Scientist: The target is a kinesin light chain from Rotaria, possibly just one domain of it: MGEYSKALEYYEKDLDIMKKALPSTHPHLAMSYNNIGAVYNDMGEYSKALEYYEKDLDIMKEALPPAHPDLASSYSCIGKVHKNMGEYSKALPLLEKALSIRLKSLPSTHPHIKSVLNAIARVKEKF

The starting binder is an antibody Fv: VH: QVQLQESGAELVRPGASVKLSCKASGYTFTDKYMNWVKQRPGQGLEWIGNIKPANDNTNYNQKFKDKATLTVDKSSNTAYIQLSSPTSEDSAVYYCTREDGEDSYWGQGTTLTVSA VL: DIQLTQSPALMSASPGEKVTMTCSASSSITLDYWYQQKPRSSPKPWIYLVIQLLSGVPARFSGSGSGTSYSLTISSMEAEDAATYYCQQRREPFITFGGGTKLELK

Computed backbone of the complex, before any changes:
């Protein structure tokens, strides 16, 4: 738990500033939401992590083409939170979307492909 | 070290119930589903169903729901498939198989022949 | 239930030829396995989770695909590759196999 409250303090302050300066659909807001979501996920606060990651995804879906690597990262993050919550039927489609996008642009040995394959394997082991 | 040892070949008359076995070793029997797969001569693989020995949780392919009964004996680490009212359509090789991530282990297969 | 359709059902290749066979799913999945089966033998797991070659599988094999369309490729056919290949998926709780592609040496 060590430095999570400090990280949240900085990210939330940065988010407040950006909300005042940027349109609600701006990609930099999505980055801020993703950072906050990641901290909540590391804390085990999965409901809050999903709240912020879903805001990230909503902006990214509007701003990016369907095969964009950043969109794959958003799907992977949300899928992993659902996996951590034991919601495997919700996790699997999101992780599969992330894998599909990454396979089109990355070599099969890439760490991001290995990461999402590992997550899929862990979800499938629960069935 | 994982081994799945299936029972020997069976020749049965139509209608005579038959029970095939699969003895497992080299892993914790109760932790993983044991699957059963049918393969008729010259044909493909059909999943029959599975059973998790720890809690007897059992899932069946709907095609086999009224044909096959899956059970386990935890004291002997053995899985069973019982076939009711066999017909010539049940003549096949029956495999037991276990999947665990990258690992997919198969028994040697048991040939069942249902005579006319 | 998810159906897997393998194509072609039967093919032949000369030594050194590139071989590609396909597995199509009725809905979007992640393909769990490709199996290799030789006569009078149990199926052997060959490729795991679309792309991962299992231990002892020659590097001339590869897997690819996403969504509803998957392929197994042999970059250069060898005599020992003559076998029947099956694709398999696992979606909770059901397992489905494709119908198989029999690969013969020409």
């Amino acid at each position: 738990m060590g430095e999570y409250s400090k990280a949240l303090e900085y990210y939330e302050k940065d988010l407040d500033i950006m909300k005042k300066a940027l349109p609600s659909t701006h990609p930099h807001l999505a980055m801020s939401y993703n950072n906050i979501g990641a901290v909540y996920n590391d804390m085990g606060e999965y409901s809050k992590a999903l709240e912020y990651y879903e805001k990230d995804l909503d902006i990214m879906k509007e701003a990016l083409p369907p095969a964009h690597p950043d969109l794959a990262s958003s799907y992977s993050c949300i899928g992993k939170v659902h996996k951590n919550m034991g919601e495997y039927s919700k996790a699997l489609p999101l992780l599969e979307k992330a894998l599909s996008i990454r396979l089109k642009s990355l070599p099969s040995t890439h760490p991001h492909i290995k990461s999402v394959l590992n997550a899929i394997a862990r979800v499938k082991e629960k069935f | 070290q994982v081994q799945l040892q299936e029972s020997g070949a069976e020749l049965v008359r139509p209608g005579a119930s038959v029970k095939l076995s699969c003895k497992a070793s080299g892993y914790t029997f109760t932790d993983k589903y044991m699957n059963w797969v049918k393969q008729r001569p010259g044909q493909g693989l059909e999943w029959i169903g599975n059973i998790k020995p720890a809690n007897d949780n059992t899932n069946y392919n709907q095609k086999f729901k009224d044909k096959a009964t899956l059970t386990v004996d935890k004291s002997s680490n053995t899985a069973y498939i019982q076939l009711s009212s066999p017909t010539s359509e049940d003549s096949a090789v029956y495999y037991c198989t276990r999947e665990d991530g990258e690992d997919s282990y198969w028994g040697q297969g048991t040939t069942l022949t249902v005579s006319a | 239930d998810i159906q897997l359709t393998q194509s072609p059902a039967l093919m032949s290749a000369s030594p050194g030829e590139k071989v590609t066979m396909t597995c199509s799913a009725s809905s979007s999945i992640t393909l769990d396995y490709w199996y290799q089966q030789k006569p009078r033998s149990s199926p052997k797991p060959w490729i795991y989770l679309v792309i991962q070659l299992l231990s002892g599988v020659p590097a001339r094999f590869s897997g690819s695909g996403s969504g509803t369309s998957y392929s197994l490729t042999i970059s250069s056919m060898e005599a020992e590759d003559a076998a029947t290949y099956y694709c398999q998926q696992r979606r909770e709780p059901f397992i489905t196999f494709g119908g198989g592609t029999k690969l013969e040496l020409k």

Where is its site?

Colleague: On the target's C-terminal helices and adjoining loops. The structures and outcomes here are all computed, so each verdict reflects a predicted interface and no measured affinity. Binder residues carry H: or L: for the heavy or light chain, target residues have no prefix, and numbering is sequential along each chain.

Scientist: What does L:I29L do in CDR-L1?

Colleague: Predicted affinity is about the same, so the starting design remains the running best. Isoleucine and leucine both only graze E96, and exchanging these similar hydrophobic side chains offers the target little that is new.

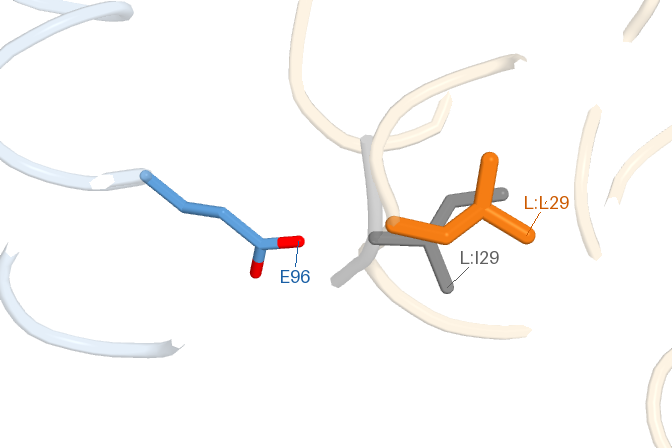
L:I29L is shown near E96, with the old side chain gray, the new one orange and target residues blue. Only one of the repeated predictions is pictured each time, with dashes for its possible hydrogen bonds; the description keeps to bonds found in a majority of the models.

Scientist: And L:I51T, in CDR-L2?

Colleague: That is a large predicted loss. Isoleucine rests against L103, S108 and L117, a mostly hydrophobic patch. The mutant has no reliable pose, but a smaller, more polar threonine would probably cover those leucines poorly.

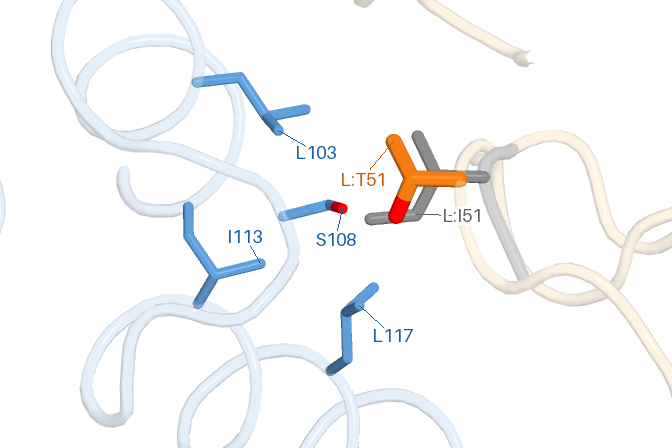
L:I51T is shown with L103, S108, I113 and L117.

Scientist: What about H:G101R, in CDR-H3?

Colleague: Predicted affinity hardly moves, and glycine stays. Where glycine just brushes E125, arginine lies against A121 and E125 and forms a salt bridge with the latter. L:R90 also gains packing against K124. However, the new positive charge is close to R122, which may cancel the benefit.

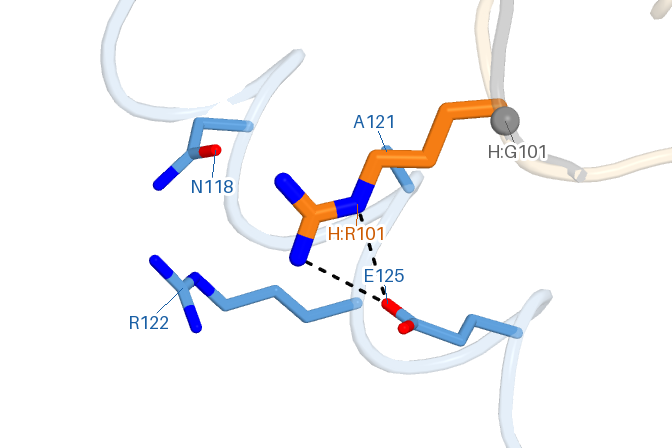
H:G101R is shown with N118, A121, R122 and E125.

Scientist: How does L:I29N fare?

Colleague: It is expected to reduce affinity. Isoleucine scarcely reaches E96 and the mutant's placement is uncertain, so contacts don't explain this. Since leucine is tolerated, a hydrophobic residue here may support the loop's shape.

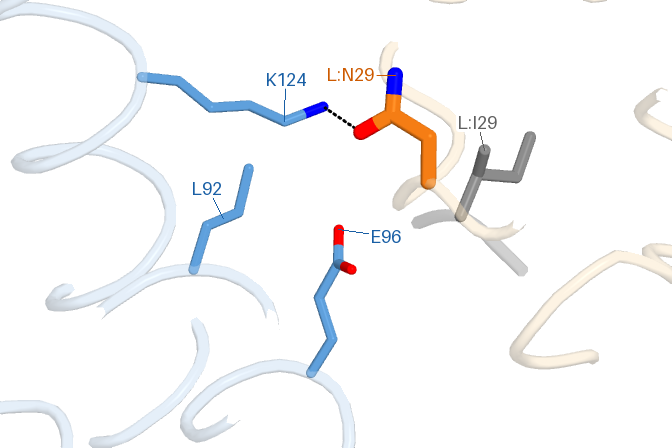
L:I29N is shown with L92, E96 and K124.

Scientist: What happens with L:L49I, in CDR-L2?

Colleague: Predicted binding is essentially unchanged, and leucine is retained. Isoleucine keeps the contacts with L117 and A121 and adds I120. Elsewhere, H:K32 gains a hydrogen bond to the E125 backbone, while the backbone of L:R90 loses its bond to K124. These changes may balance out.

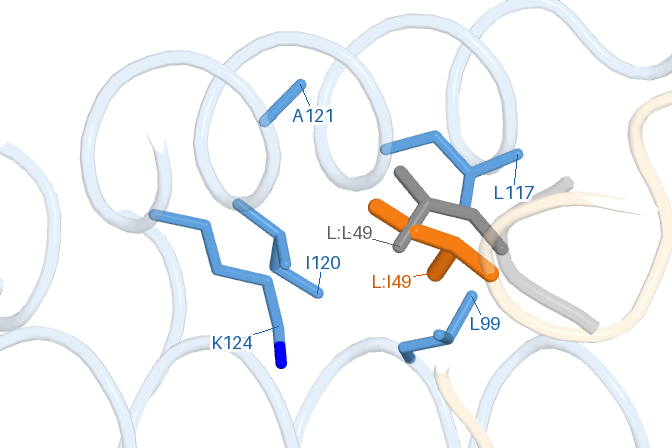
L:L49I is shown with L117, I120, A121 and K124.

Scientist: And L:T30D, in CDR-L1?

Colleague: Predicted affinity is far lower. Threonine touches and hydrogen-bonds to E96, while its backbone bonds to E96 and K124. The mutant cannot be placed with confidence, but aspartate would put a negative charge beside E96, making repulsion a likely cause.

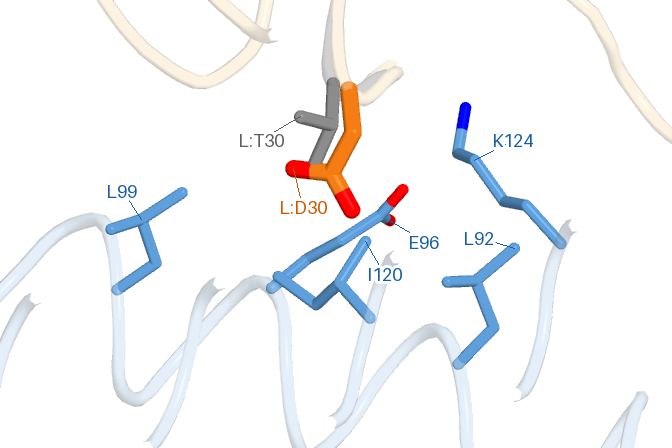
L:T30D is laid onto the earlier design's pose, with E96, L99, I120 and K124.

Scientist: What about L:D32T, in the same loop?

Colleague: It is predicted to impair binding severely. Aspartate lies against K124 and forms a salt bridge with it. No dependable pose emerges for the mutant, and I infer that neutral threonine cannot replace that charge pairing.

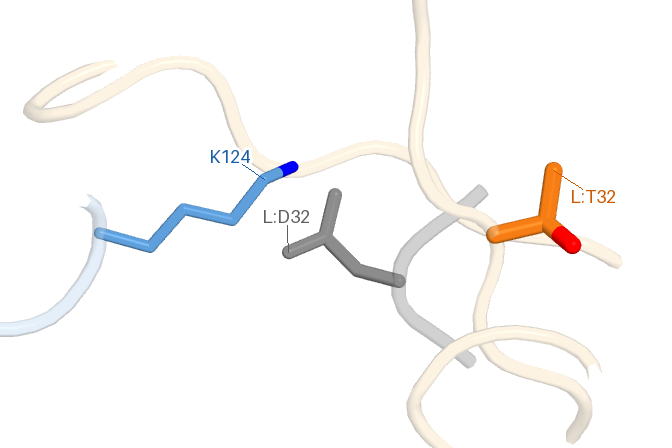
L:D32T is laid onto the earlier design's pose, beside K124.

Scientist: What does L:R90G do in CDR-L3?

Colleague: It gives a predicted loss. Arginine hydrogen-bonds to the backbone of K124, and its own backbone also bonds to that lysine. Glycine removes the side chain and may loosen the loop, though the mutant's geometry is too uncertain to confirm this.

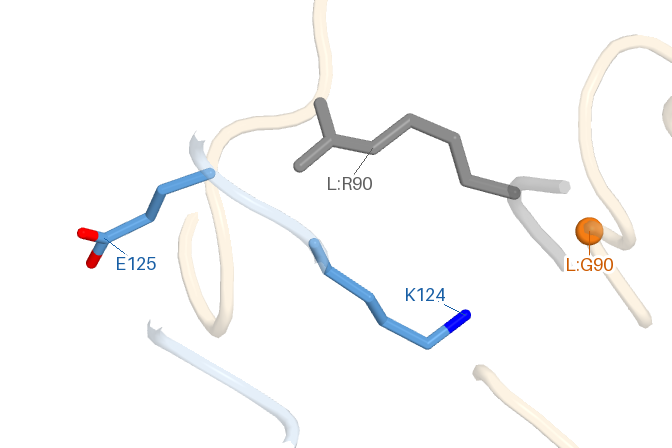
L:R90G is shown with K124 and E125.

Scientist: And L:E92L, further along CDR-L3?

Colleague: The prediction is neutral, so the starting design is still the running best. Glutamate and leucine both lean on F127, which suggests that this contact does not need a charge.

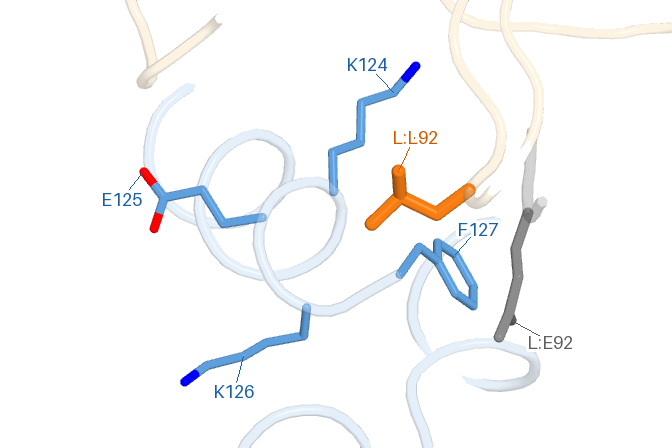
L:E92L is shown with K124, E125, K126 and F127.

Scientist: How does L:T30L fare?

Colleague: It is expected to enhance affinity, and this mutant becomes the running best. Leucine gives up the hydrogen bonds seen with threonine, but stays against E96 and reaches I120. L:L49 also gains contact with I120 and K124. Against that, the L:R90 backbone bond to K124 and the L:R91 salt bridge with E96 disappear, and H:E102 comes near the like charge of E125. Better hydrophobic burial around I120 plausibly outweighs those costs.

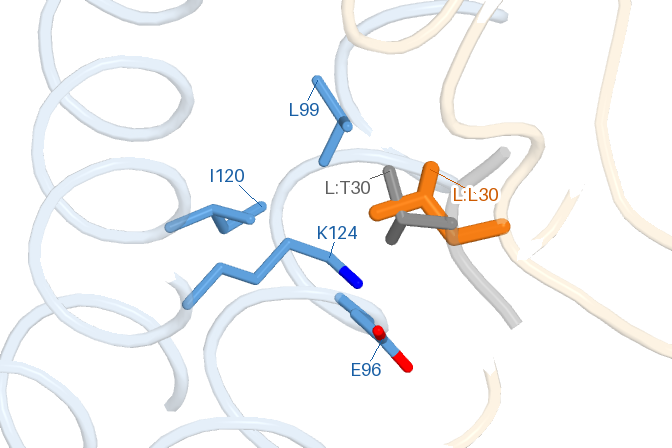
L:T30L is shown with E96, L99, I120 and K124.

Scientist: On that background, what does L:E92Y do?

Colleague: Predicted affinity is much lower. Glutamate sits against F127, whereas the mutant has no trustworthy pose to compare. Leucine is tolerated on the starting background, so the bulky, rigid ring seems a likelier problem than the lost charge.

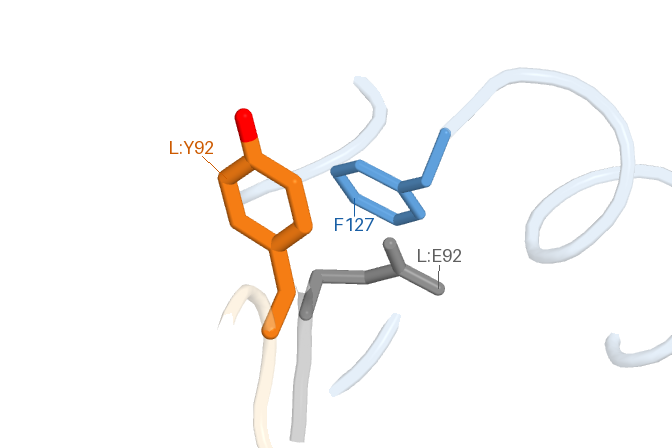
L:E92Y is shown with F127.

Scientist: What about L:I51F?

Colleague: That is a predicted gain, and it joins L:T30L in the running best. Phenylalanine meets L103, S108 and L117, just as isoleucine does, while L:Q52 loses contact with L117. The larger nonpolar surface probably covers this patch more fully, which also fits the poor result with threonine.

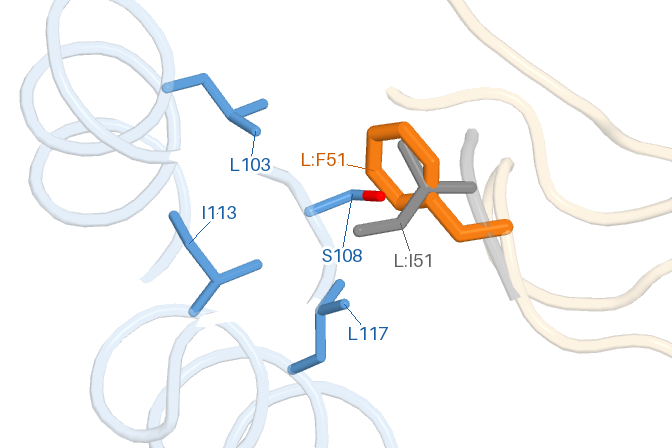
L:I51F is shown with L103, S108, I113 and L117.

Scientist: What happens with L:L30Y?

Colleague: It is expected to reduce affinity sharply. In the running best, leucine nestles among E96, L99 and I120. Tyrosine may be too large for that space, although the mutant's position on the target is unresolved.

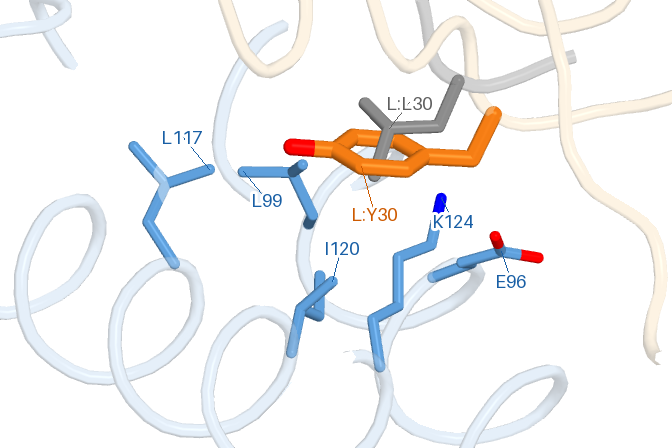
L:L30Y is shown with E96, L99, L117, I120 and K124.

Scientist: And L:L30M?

Colleague: It also brings a large predicted loss, so leucine stays. Methionine touches the same E96, L99 and I120, and elsewhere H:Y33 loses contact with F127. That hardly explains so large a drop. Perhaps branched leucine fits more snugly than flexible methionine.

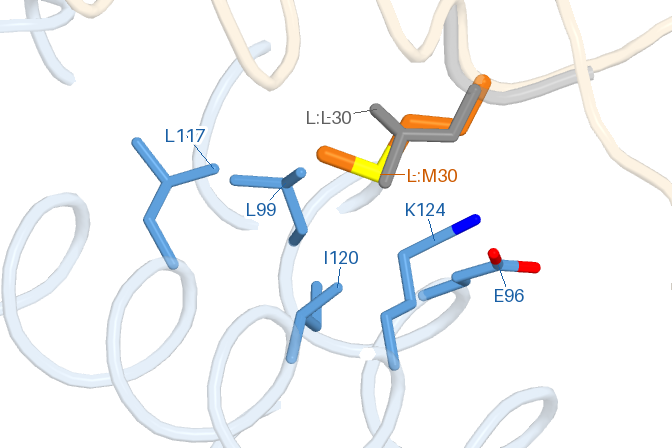
L:L30M is shown with E96, L99, L117, I120 and K124.

Scientist: What does H:Y33R do in CDR-H1?

Colleague: Predicted affinity stays level, and the mutation is not carried forward. Tyrosine rests on F127, while arginine makes no lasting contact with the target. That ring contact appears dispensable, so its loss is unlikely to account for the methionine result.

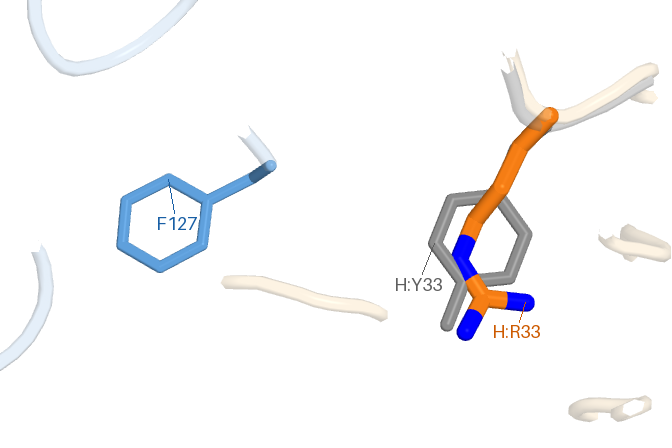
H:Y33R is shown with F127.

Scientist: How does L:P93I fare in CDR-L3?

Colleague: It is predicted to improve binding and enters the running best. Proline has no persistent target contact, but isoleucine reaches F127, and neighbouring L:E92 gains a hydrogen bond to S89. The benefit may come from nonpolar contact with the ring, from freeing the backbone of proline's constraint, or both.

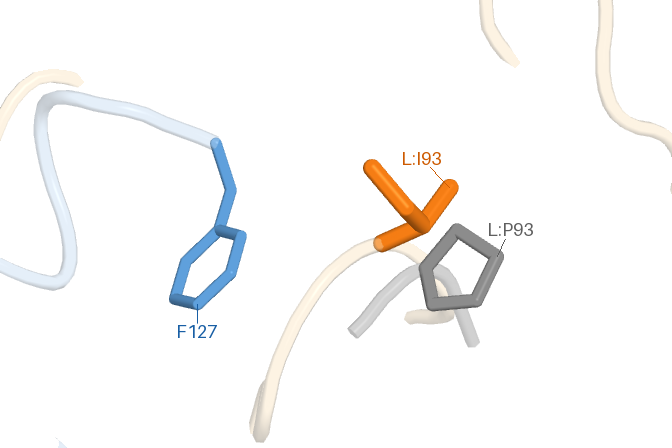
L:P93I is shown with F127.

Scientist: And L:L49M?

Colleague: Predicted affinity is lower, so leucine is kept. Methionine preserves the contacts with L117, I120 and A121 but loses K124, while L:L30 trades E96 for L117. H:D100 and H:E102 are no longer close to the like charge of E125, but that relief apparently does not make up for the altered packing.

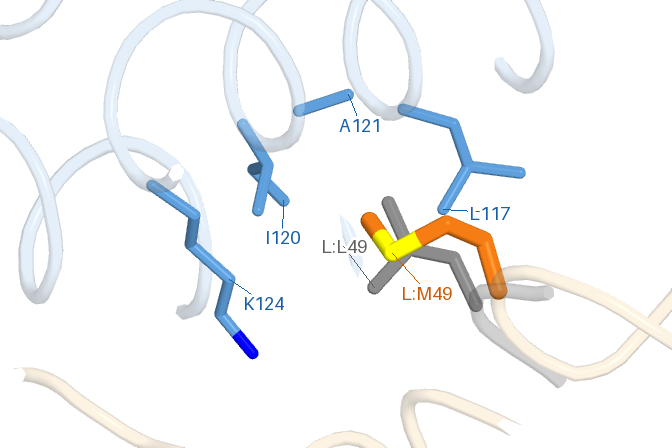
L:L49M is shown with L117, I120, A121 and K124.

Scientist: Which design is best overall?

Colleague: The one carrying L:T30L, L:I51F and L:P93I: VH: QVQLQESGAELVRPGASVKLSCKASGYTFTDKYMNWVKQRPGQGLEWIGNIKPANDNTNYNQKFKDKATLTVDKSSNTAYIQLSSPTSEDSAVYYCTREDGEDSYWGQGTTLTVSA VL: DIQLTQSPALMSASPGEKVTMTCSASSSILLDYWYQQKPRSSPKPWIYLVFQLLSGVPARFSGSGSGTSYSLTISSMEAEDAATYYCQQRREIFITFGGGTKLELK

Its predicted affinity is far higher than the starting design's, and its interface is modelled with confidence. The L:R90 backbone bond to K124 and the L:R91 salt bridge with E96 are present again. In addition, H:E102 pairs with R122, H:K32 bonds to the E125 backbone, and framework residue L:Y48 touches A121.

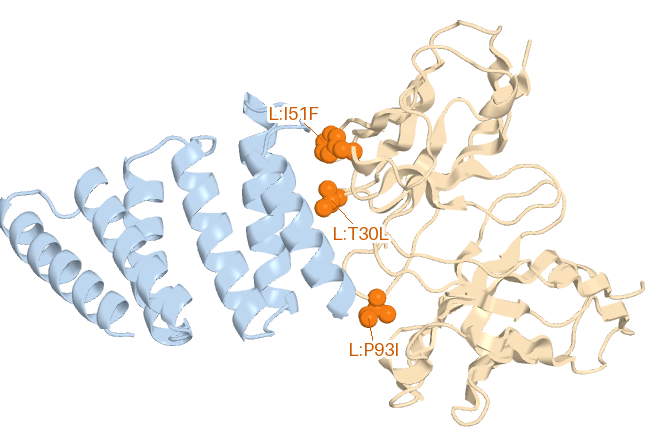
The whole final complex is shown with the target pale blue, the binder pale orange and the side chains changed by L:T30L, L:I51F and L:P93I as orange spheres.

Scientist: So what does this target want from a binder?

Colleague: The predictions favor well-fitted hydrophobic side chains, mainly from the light chain. These are leucine at L:30 against L99 and I120, a branched aliphatic residue at L:49 over L117, I120 and A121, phenylalanine at L:51 on L103 and L117, and isoleucine at L:93 against F127. They also favor keeping the polar partners of K124, namely L:D32 and L:R90, and a hydrophobic residue at L:29.

They disfavor an acidic residue at L:30 beside E96, a small polar residue at L:51, tyrosine at L:30 or L:92, and methionine in place of leucine at L:30 or L:49. A new salt bridge to E125 brings no clear predicted gain when its positive charge also lies near R122. Nonpolar surface is expected to help here only where its shape suits the patch it covers.